# Designing a minibinder against a Piscirickettsia RelE toxin

A lone phenylalanine sits on a strand of this target, beside helices that mix oily side chains with lysines and arginines. Together they form the binding site on a type II toxin-antitoxin system RelE family toxin from Piscirickettsia. Every structure and outcome here is computed, and none rests on a binding measurement.

The target sequence: MPTYELRFKKSAIKDLTKITKSLPKSKRRLLKEQIDSLSYNPQPENSKKLKGYDSLYRVNMDNYRVVYTIEKGCIYIIEVILVAHRGEVYKLLKQMKVT

The starting design, a 64-residue minibinder: QEEKLKKEFEEAFAGFKEAKGRDKKLAKKYFKKAAKIFKKALKNGFDAFDIFAAKYLEVLVDAD

Predicted structure:
């Protein structure tokens, strides 16, 4: 089974920088481990494809939602687009004009 | 300029990994250096730093 390469948009890195400042170390590690697991299981049971968008998925990780794309080409890629608190995902995607 | 920032980031990341768990002051010094370099790369739009995002996240996670 192929392992997906994890990539991060600049927006996701900005999100994660802010979030890690507000989390205790154990929760930071948990969040990172959950994001890393997407490279082995890109559609875990707590994920879903977002309606109204062509190739966006969301996975729930505690109080946070991780929005990402899955690309299956010459290499298999997961790109994390944003990380948001629950209830914020749709608002932020609309602001980014993601389709 | 981008290649120089990449080298500096990798040196700061390596310094952080070596110092963490052994020397808290030194680890914090390298953490601050890595964060400053990475923020500068993001501000300048250096696409090559996308490859190092996982390393930066590891620094953020392991920071005291």
């Amino acid at each position: 089974m192929p392992t997906y390469e994890l990539r991060f948009k600049k927006s996701a890195i900005k999100d994660l920088t802010k979030i890690t400042k507000s989390l205790p170390k154990s929760k930071r590690r948990l969040l990172k481990e959950q994001i890393d697991s997407l490279s082995y299981n890109p559609q875990p049971e707590n994920s879903k494809k977002l309606k109204g968008y062509d190739s966006l998925y969301r996975v729930n990780m505690d109080n946070y939602r991780v929005v990402y794309t899955i690309e299956k080409g010459c290499i298999y890629i997961i790109e994390v687009i944003l990380v948001a608190h629950r209830g914020e995902v749709y608002k932020l995607l609309k602001q980014m004009k993601v389709t | 300029q981008e290649e120089k920032l990449k080298k500096e980031f990798e040196e700061a990341f390596a310094g952080f990994k070596e110092a963490k768990g052994r020397d808290k002051k030194l680890a914090k010094k390298y953490f601050k250096k890595a964060a400053k370099i990475f923020k500068k790369a993001l501000k300048n739009g250096f696409d090559a730093f996308d490859i190092f995002a996982a390393k930066y996240l590891e620094v953020l996670v392991d920071a005291d």

The binder's third helix makes most of the starting interface. Its A53, Y56, L57 and L60 cover a largely nonpolar patch formed by target F8, I13, L16, T17 and T20, while its tail meets target K25, R28 and R29. From the second helix, binder F38 and L42 reach target I13 and K10, respectively. Each mutant is made from the running best, initially the starting design, and compared with it. All mutations are in the binder.

Mutant 1. A54P and L57F change the third helix, where A54 only grazes target F8 and K32, and L57 rests against target F8, L16 and K32. The modelled interface improves, and both mutations are kept. P54 settles against F8, F57 adds target I35 to the leucine's contacts, and binder F49 now meets target K9 and K10. The larger ring may fill the space between the target's strand and helices more fully, but the credit cannot be divided between the two mutations.

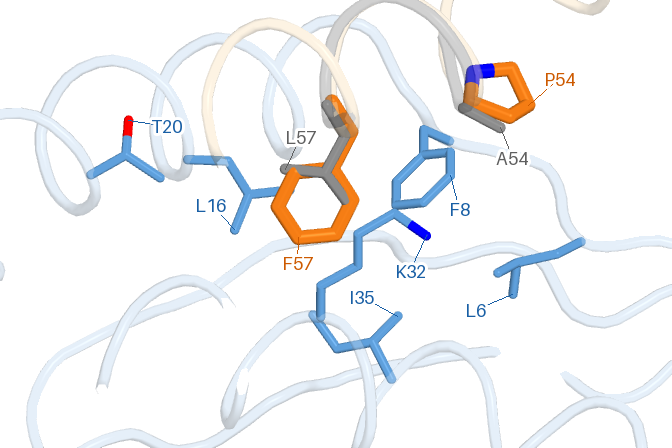
L57F and A54P near target F8, L16, K32 and I35, with old side chains in gray, new ones in orange and target residues in blue. Here and below, any dashes link polar atoms that lie close in one sampled model; the discussion ignores those that don't recur across predictions.

Mutant 2. E58F replaces a third-helix glutamate that lies against target K32. The mutation is predicted to diminish binding sharply, and it is discarded. No reliable bound arrangement emerges, so there are no new contacts to interpret. A negative charge beside the lysine may be valuable, or the ring may simply not fit.

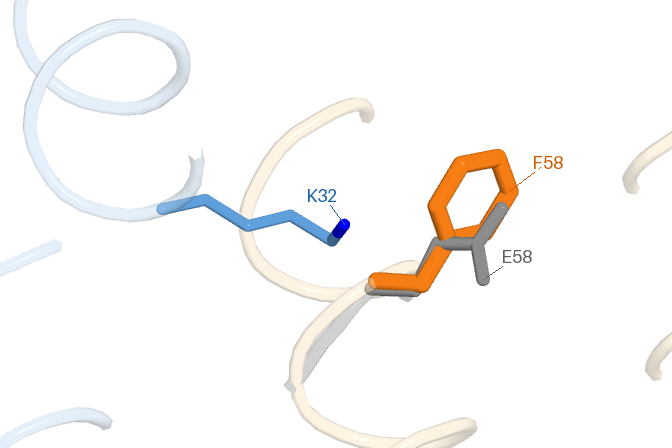
E58F, shown with target K32.

Mutant 3. In the second helix, L42M exchanges a leucine touching target K10 for methionine. This is predicted to boost binding, and M42 joins the running best. It stays against K10, adds a backbone hydrogen bond with it and reaches target K14. A flexible side chain without leucine's fork may let the two helices sit together more comfortably.

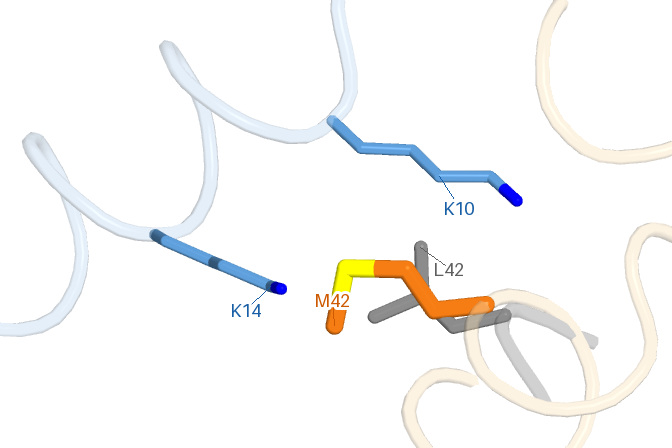
L42M beside target K10 and K14.

Mutant 4. F49E puts an acid in the third helix, in place of a ring that leans on target K9 and K10. The modelled interface deteriorates badly, so F49 stays. E49 finds no lasting partner, and binder D50 ends up near the like charge of target E5. Glutamate might seem a natural match for lysines, but a lysine also has a long hydrocarbon stem, and these stems probably favor a broad nonpolar neighbor.

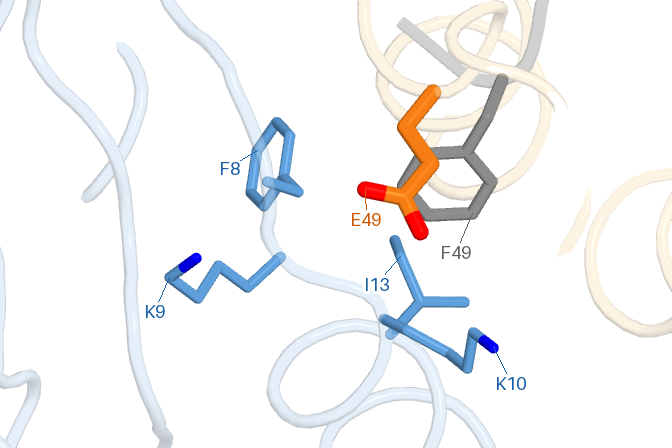
F49E with target F8, K9, K10 and I13.

Mutant 5. G45N adds a side chain in the loop between the second and third helices, where glycine scarcely reaches target K10. The modelled interface improves, making this the running best. N45 forms a hydrogen bond with K10. The likely benefit is a polar partner for a lysine already flanked by binder M42 and F49.

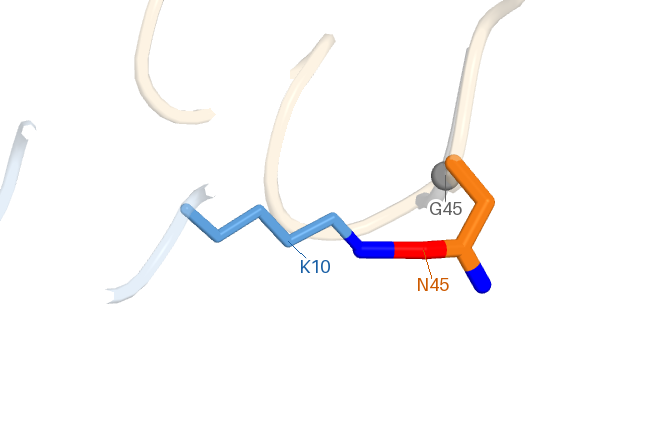
G45N next to target K10.

Mutant 6. A53F and P54K enlarge neighboring third-helix residues. Both originals touch target F8, and A53 also touches target I13. Together the mutations are predicted to diminish binding, and neither is kept. F53 extends to target L16, while binder M42 gains target I13 and F57 gains target T20. However, binder F57, Y56 and F49 lose target F8, I13 and K9, respectively. The added ring may wedge the helix out of position, although a new lysine facing a basic site could also be responsible.

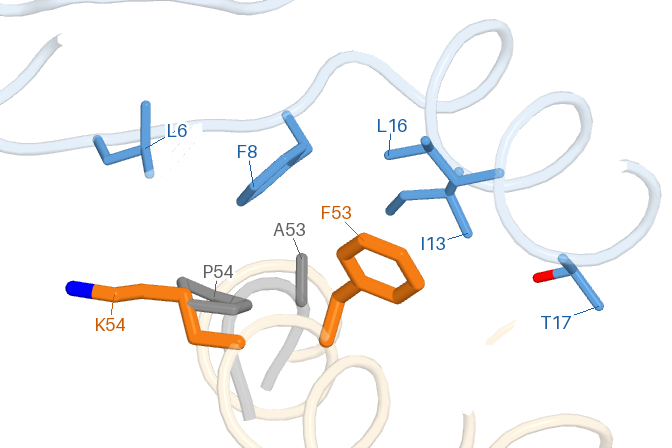
A53F and P54K among target L6, F8, I13, L16 and T17.

Mutant 7. E10F, F52L and D62E arrive together. Binder E10, in the first helix, and F52, in the third, have no persistent contact with the target, while D62 makes a backbone hydrogen bond with target K25. The combination is predicted to boost binding, and all three are carried forward. F10 and L52 remain off the interface, and E62 keeps the same bond. The contacts do not explain the gain, and no single mutation can claim it.

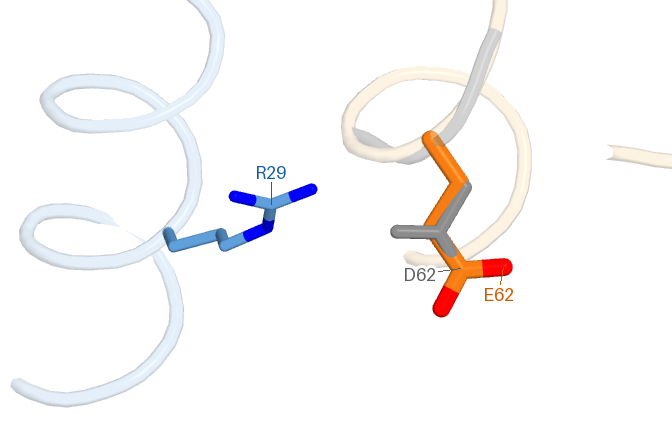
D62E, shown with target R29.

Mutant 8. F49L and Y56N remove two aromatic rings from the third helix. F49 now lies against target K9, K10 and I13, and Y56 also touches I13. The modelled interface deteriorates severely, and both rings are retained. Neither replacement holds a steady contact, and binder N45 loses its hydrogen bond to K10, though binder M42 picks up I13. The smaller side chains probably cannot reach across the gap. That fits the result for F49E, but the loss of Y56 may contribute too.

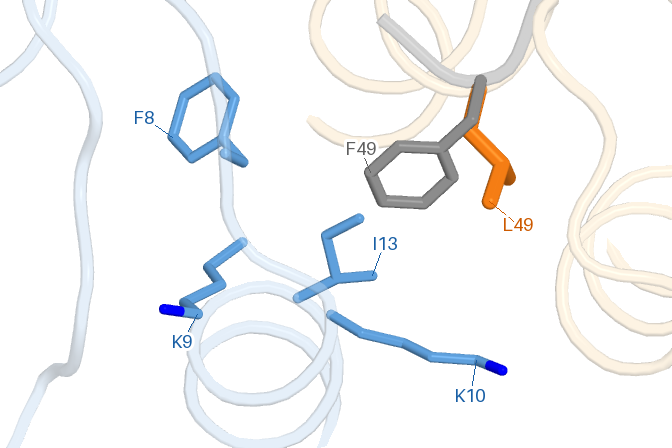
F49L with target F8, K9, K10 and I13.

Mutant 9. At the end of the third helix, E62F replaces the glutamate that shares a backbone hydrogen bond with target K25. Predicted binding is about the same, so the running best stands. F62 lies against target R29 and K32 in place of that bond. One interaction may offset the other, a reminder that new packing need not bring a net gain.

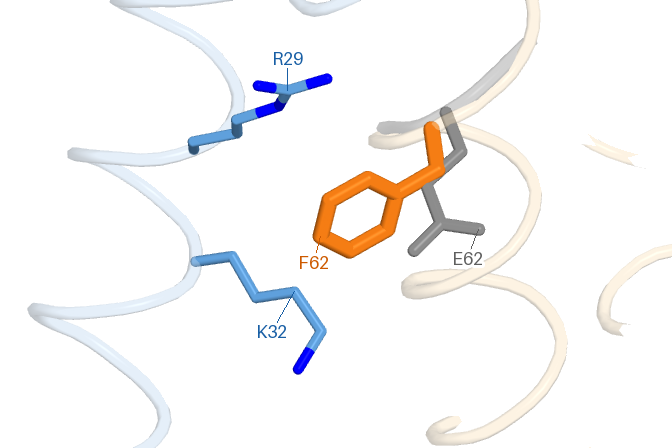
E62F beside target R29 and K32.

Mutant 10. P54M swaps the third-helix proline resting on target F8 for a longer, flexible residue. The modelled interface holds roughly level, and P54 remains. M54 still touches F8, and binder E62 gains a salt bridge with target R29, while binder F49 and Y56 let go of target K9 and I13, respectively. Proline's rigid ring appears dispensable when another nonpolar side chain can meet F8.

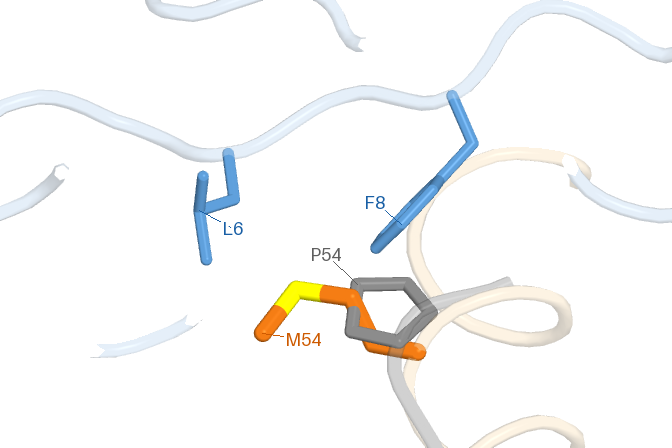
P54M near target L6 and F8.

Mutant 11. N45A trims the loop asparagine that hydrogen bonds with target K10. The change is predicted to diminish binding and is dropped. A45 has no stable contact with the target, and its methyl group cannot form a hydrogen bond. With both glycine and alanine faring worse than asparagine, the polar link is the likeliest source of this position's value.

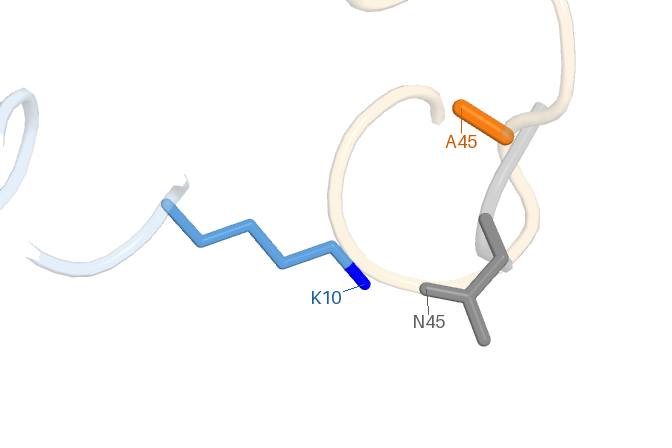
N45A next to target K10.

Mutant 12. V61W places tryptophan late in the third helix, where valine nestles among target R28, R29 and K32. The modelled interface deteriorates greatly, and V61 is retained. W61 reaches target L16 and L31 and keeps R28 and K32, but gives up R29. Binder E62 loses its backbone bond with target K25, even as binder M42 and L60 gain target I13 and L16, respectively. The bulky ring plausibly forces the end of the helix into a poorer position.

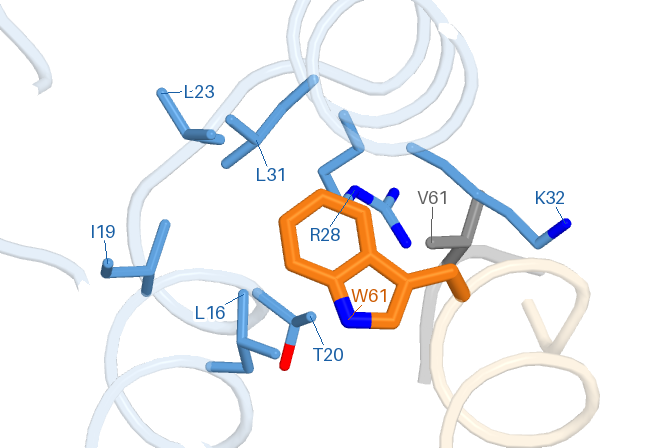
V61W among target L16, T20, R28, L31 and K32.

Mutant 13. F38Y adds a hydroxyl to the second-helix ring touching target I13, while V61S shrinks the valine lying against target R28, R29 and K32. The pair is predicted to diminish binding, leaving the running best unchanged. Y38 keeps I13, but S61 loses R29. Farther away, binder F49 parts from target K9 and K10, and binder D50 from target R7. Serine may be too small and polar to replace valine, though the tyrosine's effect cannot be separated out.

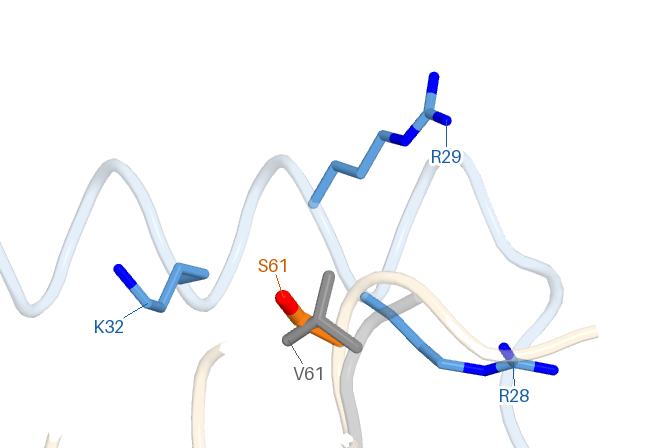
V61S with target R28, R29 and K32.

Mutant 14. M42E introduces a charge in the second helix, where methionine touches target K10 and shares a backbone hydrogen bond with it. There is little change in predicted binding, and M42 stays. E42 preserves both interactions without forming a salt bridge. Methionine and glutamate have similarly slender, flexible stems, so their advantage over leucine may be a matter of shape more than charge.

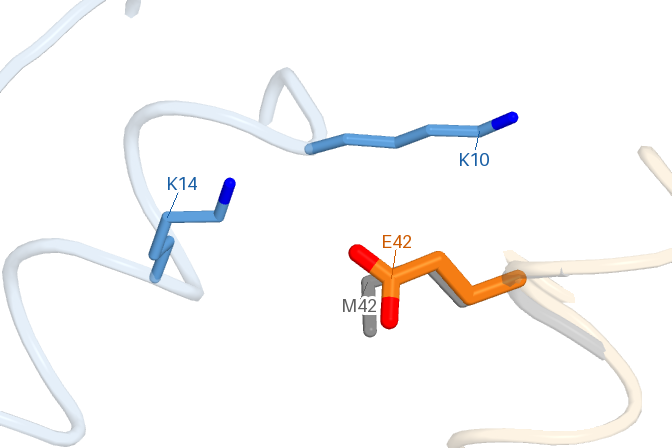
M42E beside target K10 and K14.

Mutant 15. I51E turns a third-helix isoleucine with no regular target contact into an acid. The modelled interface is essentially unchanged, and the mutation is not adopted. E51 also stays clear of the target. Extra negative charge seems to offer little without a partner, even near such a basic site.

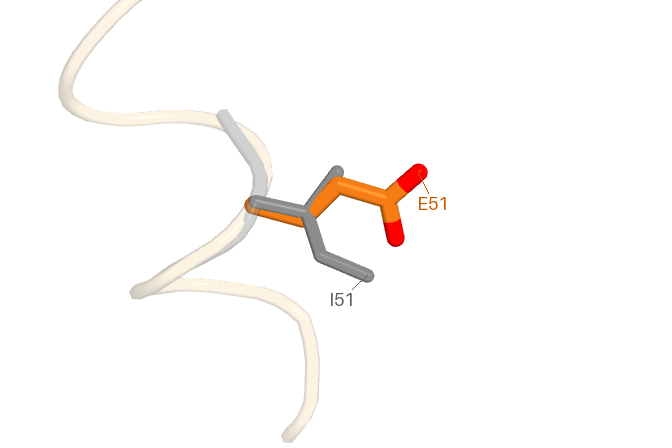
I51E, with no target residue near enough to be drawn.

Mutant 16. F38I replaces the second-helix phenylalanine touching target I13 with a smaller, branched side chain. The modelled interface improves, and this becomes the running best. I38 itself makes no steady target contact, but binder F57 now reaches target L31, and binder L60 reaches target L16. The benefit is probably indirect, with less bulk here allowing the third helix to settle more snugly.

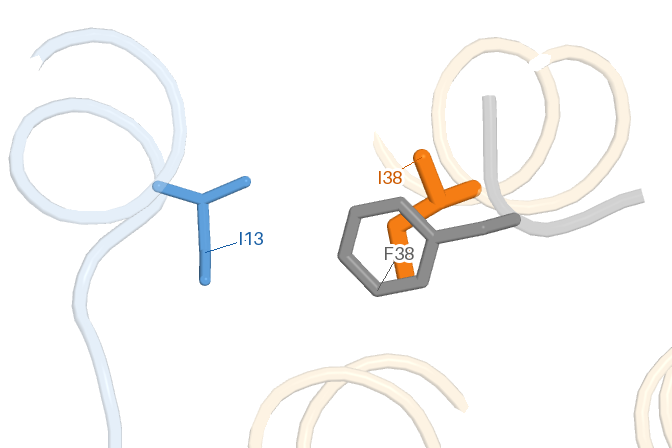
F38I, shown with target I13.

The best design overall is mutant 16, which carries E10F, F38I, L42M, G45N, F52L, A54P, L57F and D62E. Its modelled interface is greatly improved over the start and is predicted with confidence.

Its sequence: QEEKLKKEFFEAFAGFKEAKGRDKKLAKKYFKKAAKIIKKAMKNNFDAFDILAPKYFEVLVEAD

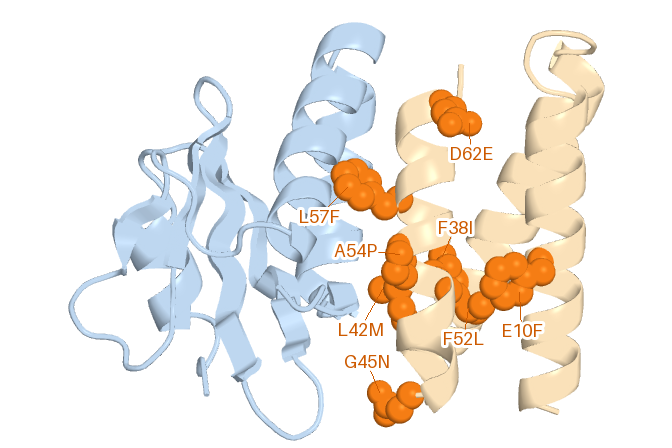
The final complex, with the target in pale blue, the binder in pale orange and side chains that differ from the start as orange spheres.

For this target, the predictions favor a helix with a closely fitted nonpolar face. At its center, binder F57 spans target F8, L16, L31, K32 and I35. Around it, a small A53 and either proline or methionine at 54 meet target F8, Y56 covers target I13, and L60 lies along target L16, T17 and T20.

The basic rim appears to want packing as well as polar partners. Around target K10, the favored binder residues are an aromatic ring at 49, a hydrogen-bonding asparagine at 45 and a flexible methionine or glutamate at 42. Near target R28, R29 and K32, they are a compact valine at 61 and glutamate at 58. Binder D50 and D64 complete the edges with salt bridges to target R7 and K25, respectively. Isoleucine is preferred to phenylalanine at binder position 38, while 51 and 62 tolerate quite different chemistry.

The predictions argue most strongly against an acid at 49, phenylalanine at 58, tryptophan at 61, and removing the rings at 49 and 56 together. They also disfavor A53F with P54K, and F38Y with V61S. Extra bulk is best avoided where it displaces existing contacts, and a nearby lysine is not reason enough to trade a well-placed ring for an acid.